# Editing a nanobody against a Nocardia alpha/beta fold hydrolase

The target is an alpha/beta fold hydrolase from Nocardia, possibly one domain of a larger protein: MRKIAVAGGSLPIHLHEGGSEVPMLVFLHYWGGSHRTFDPLADHLEYPGRMVTYDHRGWGESRTLPGPYDINQLAADAQCLLTELAPERFVLIGHSMGGKVAQLLAARRLPGLEGVVLIAPAPARPAVTAEGQRQLVHAYDDAAAVAGSLDQVLLHRPLPDALRERVIQDSLAGSVAAHEAWALDSIARDLTAIVPRIEVPVLVLAGEHDRVDPPQVLTEHLRPYIPTATLRIIPDTGHLSPLENPQALAAHIGRFVEAMSPLPR

The starting binder is a 117-residue nanobody (VHH): EVQLVESGGGLVQPGGSLRLSCVGSGRISSMDTLGWYRQAPGQEPEFLARISKSGKIGYADSVKGRFTISRDLAKSTVYLQMDYLKPEDTAVYYCNAERRSLSEEAWGQGTQVTVSS

Predicted complex (target, then binder):
Amino acid sequence: MRKIAVAGGSLPIHLHEGGSEVPMLVFLHYWGGSHRTFDPLADHLEYPGRMVTYDHRGWGESRTLPGPYDINQLAADAQCLLTELAPERFVLIGHSMGGKVAQLLAARRLPGLEGVVLIAPAPARPAVTAEGQRQLVHAYDDAAAVAGSLDQVLLHRPLPDALRERVIQDSLAGSVAAHEAWALDSIARDLTAIVPRIEVPVLVLAGEHDRVDPPQVLTEHLRPYIPTATLRIIPDTGHLSPLENPQALAAHIGRFVEAMSPLPR
Amino acid sequence: EVQLVESGGGLVQPGGSLRLSCVGSGRISSMDTLGWYRQAPGQEPEFLARISKSGKIGYADSVKGRFTISRDLAKSTVYLQMDYLKPEDTAVYYCNAERRSLSEEAWGQGTQVTVSS
């Protein structure tokens, strides 16, 4: 396991090795997830190139990194990773909170960025209500709270027991400060002034039955601000689409990346 | 559970060729990725090649054009054909099988390849 120097310590990363003829994929997990959130998707992608996953500052293997924990710091950590790995070509793949981090990072137009995939992203123009933020503050208080959030809000499709237990463990592995940085601040940040700077193709993958960031919200609060964005609806799928429907996500992501590399190997 | 056994290593002159085999017990066809790595003394393991369940292949830049991964699922075997070998290719070679979503990973015990200059 490789470690990247970041503000206040070291960020562990998981590099899945591969060829350099296709872009490196960099995955940014959701609020409550970990690098493991993308394992089913990675299995279905069967990607011949490099893939990088890691736990955000304040979560999982990165739990002990000090604050701040807002999306500016999370984007700075990702930029440190990209500077160290120095990929000639890469694609950002952000899920929910990680999608908002990906928007922020992509607007910086770093060399080598070729595309962005936003999976059920938190939108550029916030749609969260004060009641929604109050509910988020307590969503991961304990295992019962996480299970309730899964059953009532996050999932449309049930998960196998082993995967469900992994999700509960990952959600509880975040520090209180990391939980609060999203729920009380970063979810409500407005990125509409900066996301128009994104010049690379953007693929938005919306779960048909997503109760957190539904297709209508993404159509009204994200798509108008990113002219290059294409939105696709994933049928019969909720907010945790990497776990609920990894095959459909992999098909869309695969076609998206292949369009950037007209001679795939 | 998949168990892997490598064979085909040995001593070879620079410019020579070797073919490594990795025979798996169990259902290697159910694993998402089969691959080859190598490790020289005092070094981190180095990725060489992998083949996905659907047959998509990736190579490390250091071996592309010289090494070829293939498989025979009926024989539960993955191969690494190594051509134009160099002294720098001297290492223990390991095969690997992985299914990340279930945290399943198997490694062979390794086979020594020595390219004498």
């Amino acid at each position: 396991m490789r470690k990247i120097a970041v503000a206040g310590g070291s960020l562990p990363i998981h590099l899945h090795e591969g060829g350099s003829e296709v872009p490196m994929l960099v995955f940014l997990h959701y609020w409550g997830g970990s690098h493991r959130t993308f394992d089913p998707l990675a299995d279905h992608l069967e990607y011949p190139g490099r893939m990088v996953t890691y736990d955000h500052r304040g979560w999982g293997e990165s739990r002990t990194l000090p604050g701040p924990y807002d999306i500016n710091q999370l984007a700075a950590d990702a930029q440190c990773l990209l500077t160290e790995l120095a990929p000639e070509r890469f694609v950002l793949i952000g899920h929910s909170m990680g999608g908002k981090v990906a928007q922020l990072l992509a607007a910086r137009r770093l060399p080598g960025l070729e595309g962005v995939v936003l999976i059920a992203p938190a939108p550029a123009r916030p749609a969260v209500t004060a009641e929604g933020q109050r509910q988020l503050v307590h969503a991961y208080d304990d295992a019962a709270a996480v299970a309730g959030s899964l059953d009532q809000v996050l999932l449309h499709r049930p998960l196998p027991d082993a995967l469900r237990e992994r999700v509960i463990q990952d959600s509880l592995a975040g520090s209180v400060a990391a939980h609060e940085a999203w729920a009380l601040d970063s979810i409500a940040r407005d990125l509409t002034a900066i996301v128009p700077r994104i010049e690379v193709p953007v693929l938005v993958l919306a779960g048909e039955h997503d109760r957190v960031d539904p297709p209508q919200v993404l159509t009204e609060h994200l798509r108008p601000y990113i002219p290059t964005a294409t939105l696709r609806i994933i049928p019969d799928t909720g907010h945790l689409s990497p776990l609920e429907n990894p095959q459909a996500l992999a098909a869309h992501i695969g076609r998206f990346v292949e369009a950037m590399s007209p001679l795939p190997r | 559970e998949v168990q892997l056994v490598e064979s085909g290593g040995g001593l070879v002159q620079p410019g020579g060729s070797l073919r490594l085999s990795c025979v798996g017990s169990g259902r290697i066809s159910s694993m998402d990725t089969l691959g080859w790595y190598r490790q020289a003394p005092g070094q981190e393991p180095e990725f060489l090649a992998r083949i996905s369940k659907s047959g998509k292949i990736g190579y490390a830049d250091s071996v592309k054009g010289r090494f070829t991964i293939s498989r025979d699922l009926a024989k539960s075997t993955v191969y690494l054909q190594m051509d134009y070998l160099k002294p720098e290719d001297t290492a223990v070679y390991y095969c690997n099988a992985e299914r990340r979503s279930l945290s399943e990973e198997a490694w062979g015990q390794g086979t020594q390849v020595t390219v004498s200059s």

The site on the target runs from strand residue His16 into the loop Glu17–Glu21, and from helical Asp39, Pro40, Ala42, Asp43 and Leu45 through the loop Glu46–Gly49 to strand residue Met51. Arg166 and Glu258, also in helices, complete this largely acidic surface. Numbering is sequential along each chain and follows no antibody scheme.

All structures and binding effects here come from computation, and none has been measured. Each variant is compared with the incumbent, the best design so far. The first incumbent is the starting nanobody, which the model cannot place reliably on the target.

## Lys53Ser

Lys53Ser, in the binder's CDR2, is predicted to weaken binding. Neither version has a trustworthy pose, so contacts cannot explain the difference. Giving up a positive charge may be costly against an acidic site. Lys53 stays.

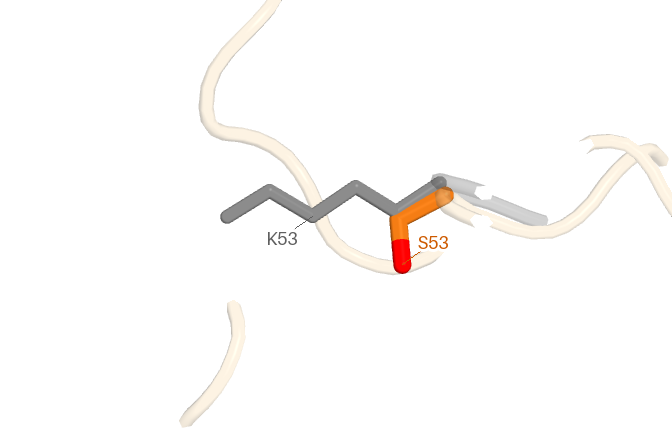
Lys53Ser with the old binder laid onto the new pose, the old side chain gray and the new one orange; target residues, blue in the close-ups, are too distant to be drawn here. In every panel, a dashed line is a polar contact in that particular model; a bond that most other predictions lack is treated as absent in the text.

## Ser101Phe

The predicted effect of Ser101Phe, in CDR3, is negative. A small hydroxyl side chain gives way to a large aromatic one, but the placement is uncertain both before and after, so no particular contact can be blamed. The starting design remains the incumbent.

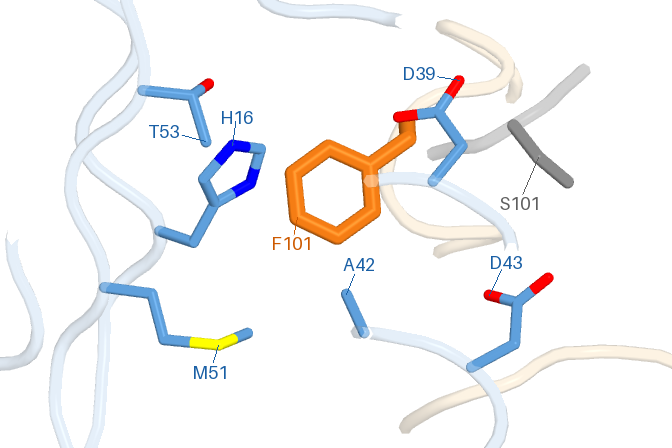
Ser101Phe with the old binder laid onto the new pose, shown with target His16, Asp39, Ala42, Asp43, Met51 and Thr53.

## Arg99Phe

Arg99Phe, also in CDR3, is predicted to improve binding, and the variant becomes the incumbent. There is now a pose from which contacts can be read, yet Phe99 itself makes no consistent contact with the target. The benefit may be indirect, perhaps through the conformation of CDR3. It also shows that a positive charge is not always an asset against this acidic surface.

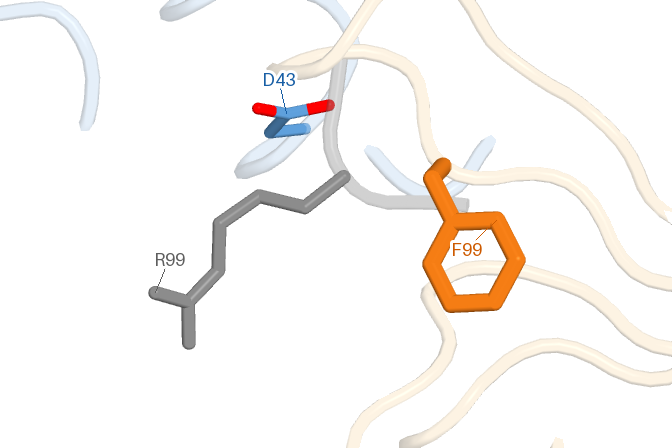
Arg99Phe, shown with target Asp43.

## Thr33Arg

Thr33Arg, in CDR1, is predicted to leave binding about the same. Thr33 has no persistent partner on the target, whereas the longer arginine reaches the backbone of target Glu17 and donates a hydrogen bond. That bond may only just repay the cost of desolvating and ordering a flexible, charged side chain. The incumbent keeps Thr33.

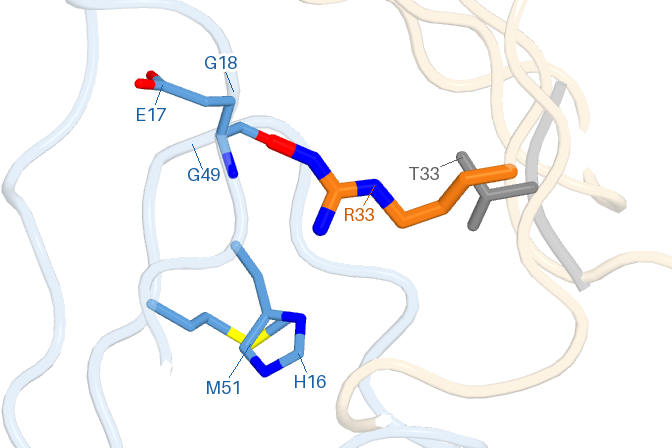
Thr33Arg, shown with target His16, Glu17, Gly18, Gly49 and Met51.

## Lys56Glu

Lys56Glu, in CDR2, is predicted to destabilize the complex severely. In the incumbent, Lys56 hydrogen-bonds to the backbone of target Leu45 and rests against Glu46. With glutamate, the model no longer settles on a pose. A carboxylate cannot donate that hydrogen bond and would bring negative charge up to target Glu46, either of which could account for the loss. Lys56 is retained.

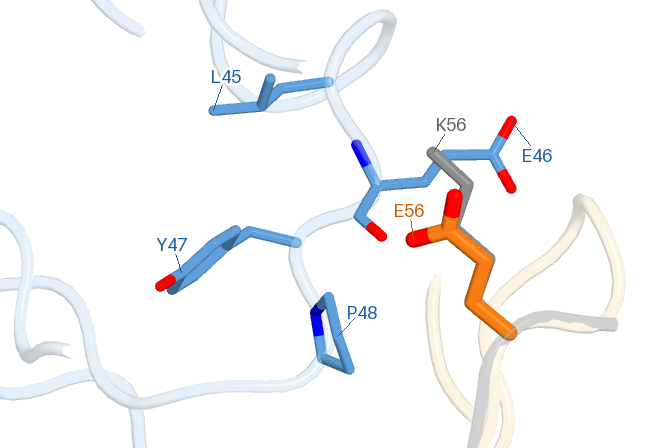
Lys56Glu with the variant laid onto the earlier design's pose, shown with target Leu45, Glu46, Tyr47 and Pro48.

## Gly58Tyr

Gly58Tyr is predicted to be highly damaging. This CDR2 glycine only grazes target Gly19 and Pro48, and with tyrosine the binder has no dependable placement. A light contact at a glycine can look like room to fill, but here it more likely marks a close approach of the chains, with no space for a ring. The edit is dropped.

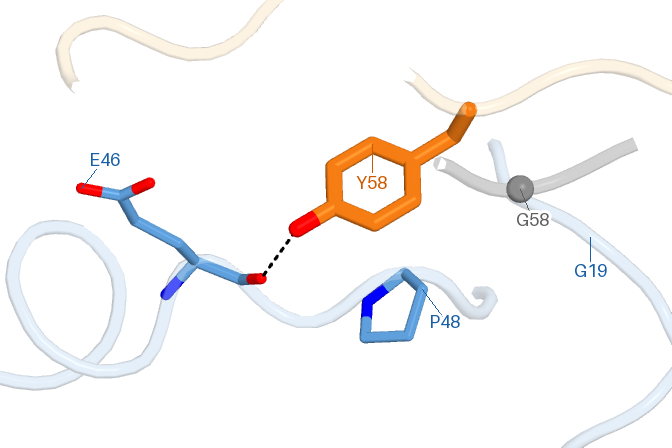
Gly58Tyr, shown with target Gly19, Glu46 and Pro48.

## Ser54Asp

For Ser54Asp, again in CDR2, the predicted effect is strongly negative. Ser54 hydrogen-bonds to target Glu46 through both its backbone and its hydroxyl, and the aspartate variant loses the defined pose. The likely reason is that a donor suited to the target's carboxylate has become another carboxylate, which repels it. The incumbent is unchanged.

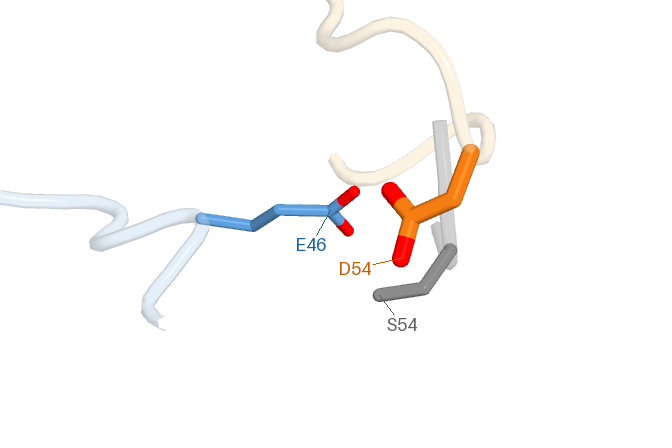
Ser54Asp, shown with target Glu46.

## Ser52Gln

Ser52Gln is predicted to impair binding greatly. Ser52, in CDR2, lies against target Glu46 and hydrogen-bonds to it, while the glutamine variant cannot be positioned with confidence. Glutamine can also donate hydrogen bonds, so the trouble is probably its length, which this close-fitting spot may not accommodate. The edit is set aside.

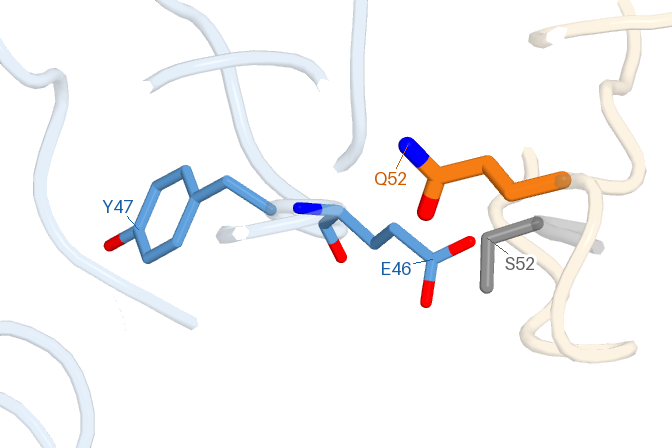
Ser52Gln, shown with target Glu46 and Tyr47.

## Arg100Phe

Arg100Phe, in CDR3, is predicted to strengthen binding. Arg100 merely brushes target Asp39 and Asp43, making little use of its charge. Phenylalanine instead settles against His16, Ala42, Asp43 and Met51, a patch between helix and strands that offers some nonpolar surface for a ring to cover.

Elsewhere, binder Lys53 gains a salt bridge with target Asp43. Better packing and this new charge pair plausibly both contribute. The variant, carrying Arg99Phe + Arg100Phe, takes over as incumbent.

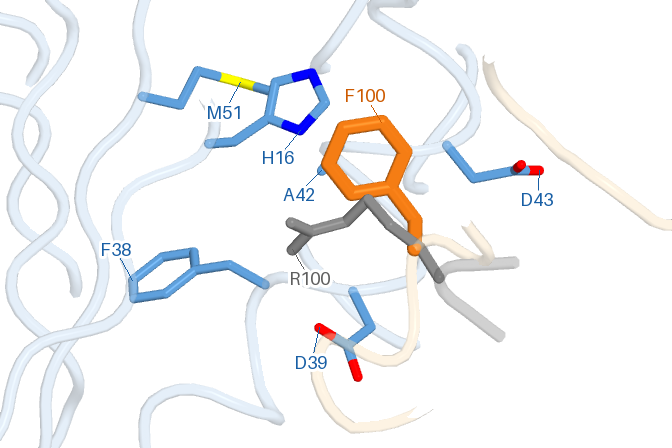
Arg100Phe, shown with target His16, Phe38, Asp39, Ala42, Asp43 and Met51.

## Tyr59Phe

Tyr59Phe, in CDR2, is predicted to be tolerated, with no clear gain or loss. Either ring leaves the residue in only light contact with target Gly19 and Ser20, suggesting that the tyrosine hydroxyl does little at the interface. The incumbent keeps Tyr59.

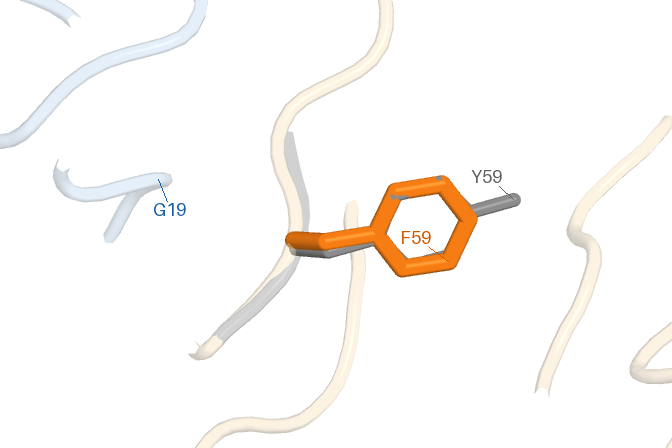
Tyr59Phe, shown with target Gly19.

## Thr33Arg on the Phe100 background

Made on the present incumbent, Thr33Arg is predicted to be advantageous. Threonine still has no lasting contact, but arginine now hydrogen-bonds to the backbone of target Gly49 as well as Glu17. Its guanidinium group thus links the two loops of the site.

The same edit was neutral in the prediction before Phe100 arrived, so perhaps the ring holds the binder where arginine can reach both loops. An edit's value can depend on the rest of the design. Arg33 is carried forward.

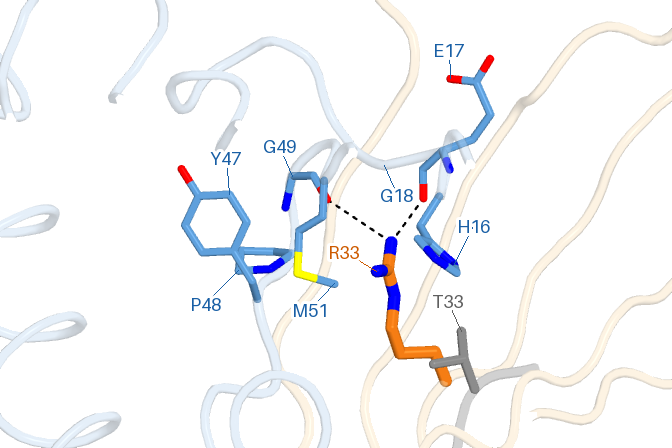
Thr33Arg, shown with target His16, Glu17, Gly18, Tyr47, Pro48, Gly49 and Met51.

## Arg33Ala

Cutting that side chain back with Arg33Ala is predicted to weaken binding sharply. The hydrogen bonds to the backbone of target Glu17 and Gly49 disappear, and alanine finds no stable contact in their place. Binder Lys56, which by now lies against target Pro48, loses that packing too. This suggests that Arg33 also helps seat the neighboring CDR2, and it stays in the incumbent.

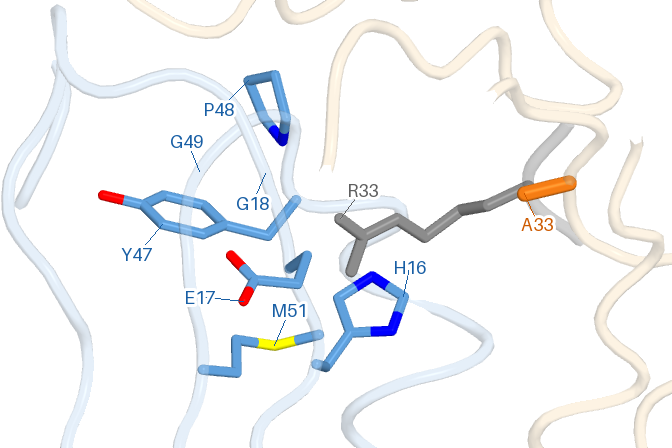
Arg33Ala, shown with target His16, Glu17, Gly18, Tyr47, Pro48, Gly49 and Met51.

## Ser52Thr

Ser52Thr is predicted to stabilize the complex, giving a new incumbent. Threonine gives up serine's hydrogen bond to target Glu46 but still packs against that residue, and now against Pro48 as well. Binder Arg33 also picks up a hydrogen bond to the backbone of target Tyr47.

The added methyl group seems to fill a small gap beside the proline. Taken with Ser52Gln, this suggests that compact shape matters more at position 52 than the hydrogen bond does.

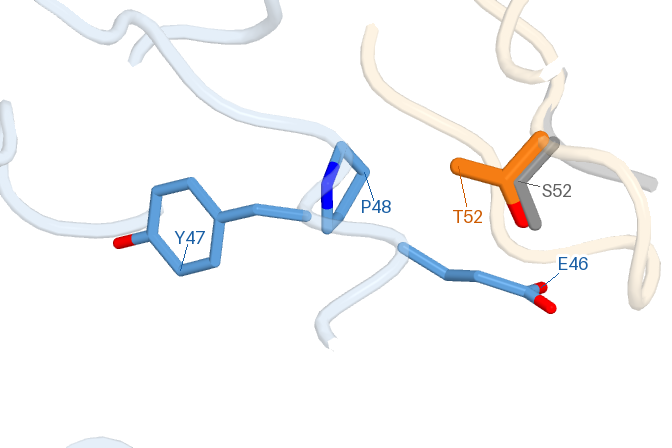
Ser52Thr, shown with target Glu46, Tyr47 and Pro48.

## Lys56Arg

Lys56Arg has an essentially neutral predicted effect. Arginine preserves the packing on target Pro48 and adds a hydrogen bond to the backbone of Glu46 and a salt bridge with Glu258. These contacts bring no evident benefit, perhaps because exposed polar groups are already well served by water. Given the glutamate result, positive charge seems to count for more here than which residue supplies it. Lys56 remains.

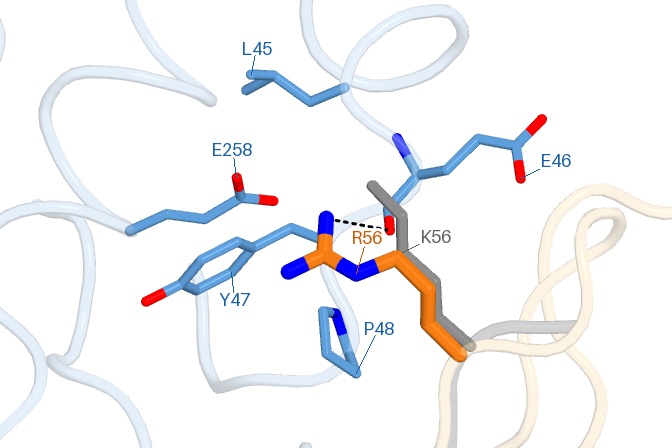
Lys56Arg, shown with target Leu45, Glu46, Tyr47, Pro48 and Glu258.

## Gly58Ser

Gly58Ser is predicted to impair binding. Where glycine only skims target Gly19 and Pro48, serine presses against both and hydrogen-bonds to their backbones, and binder Arg33 gains packing on target Met51. The contacts look richer and so do not explain the result. Since tyrosine also fared poorly, a side chain here may crowd the interface or strain a backbone conformation that suits glycine. Gly58 is kept.

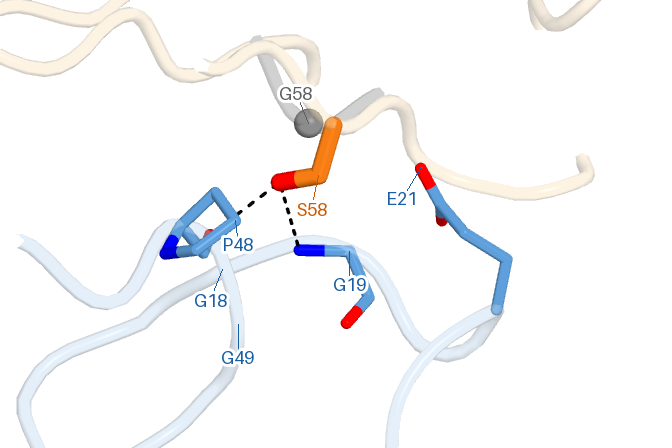
Gly58Ser, shown with target Gly18, Gly19, Glu21, Pro48 and Gly49.

## Phe99His

The predicted effect of Phe99His, in CDR3, is positive. Phe99 has no regular contact with the target, and histidine makes only a glancing one with Asp43, so the main changes lie further along the loop. The backbones of binder Phe100 and Ser101, along with the Ser101 hydroxyl, now hydrogen-bond to target Asp43, while binder Ser103 loses its hydrogen bond to Asp39.

A smaller, more polar ring may let CDR3 close around Asp43. As with Arg99Phe, the position appears to act through its neighbors. This variant becomes the incumbent.

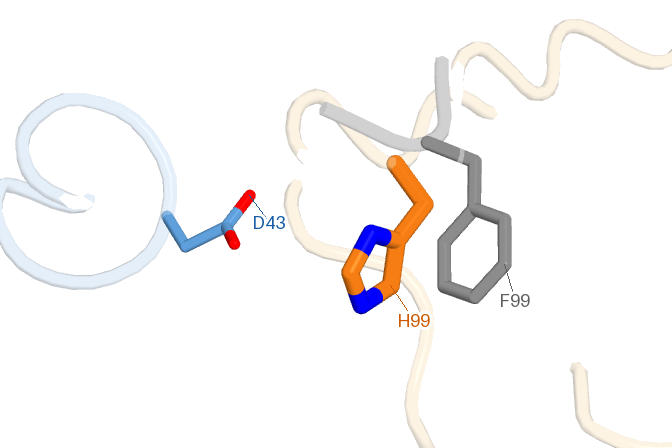
Phe99His, shown with target Asp43.

## The final design

The best design overall carries Thr33Arg + Ser52Thr + Arg99His + Arg100Phe: EVQLVESGGGLVQPGGSLRLSCVGSGRISSMDRLGWYRQAPGQEPEFLARITKSGKIGYADSVKGRFTISRDLAKSTVYLQMDYLKPEDTAVYYCNAEHFSLSEEAWGQGTQVTVSS

It is predicted to bind far more strongly than the starting nanobody, and its interface is modelled with confidence. Unedited residues take part too. Binder Tyr37 and Phe47, in the framework, lie against target Glu17, with Phe47 also covering Gly18, and binder Arg50 hydrogen-bonds to the Glu17 backbone. Binder Tyr59, through its backbone, and Asp61 hydrogen-bond to target Ser20. Binder Lys64 and Lys56 form salt bridges with target Glu21 and Glu258, respectively.

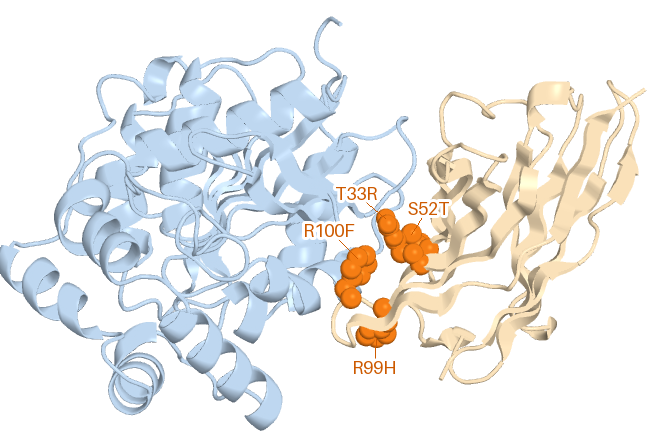
The final complex, with the target pale blue, the binder pale orange and the side chains that differ from the start as orange spheres.

## What this target wants from a binder

The predictions favor an aromatic ring at binder position 100, covering target His16, Ala42 and Met51, and an arginine at 33 that reaches the backbone of target Glu17, Tyr47 and Gly49. Around target Asp43 they favor serine at 101 and histidine at 99, which seems to help arrange the loop. Along target Glu46 and Pro48, CDR2 does best with a compact threonine at 52, a hydroxyl donor at 54, lysine or arginine at 56 and glycine at 58. Position 59 accepts either tyrosine or phenylalanine.

The predictions argue against acidic residues at 54 and 56, a long side chain at 52, added bulk at 58 and truncation at 33. Removing Lys53 and placing a ring at 101 are also disfavored, though both were tested only on the poorly placed starting design. Binder Asp32 still sits close to the like-charged target Asp43, a possible liability that no variant tests. Overall, the models favor positive charge only where it finds a suitable partner, and a close fit over simply adding contacts.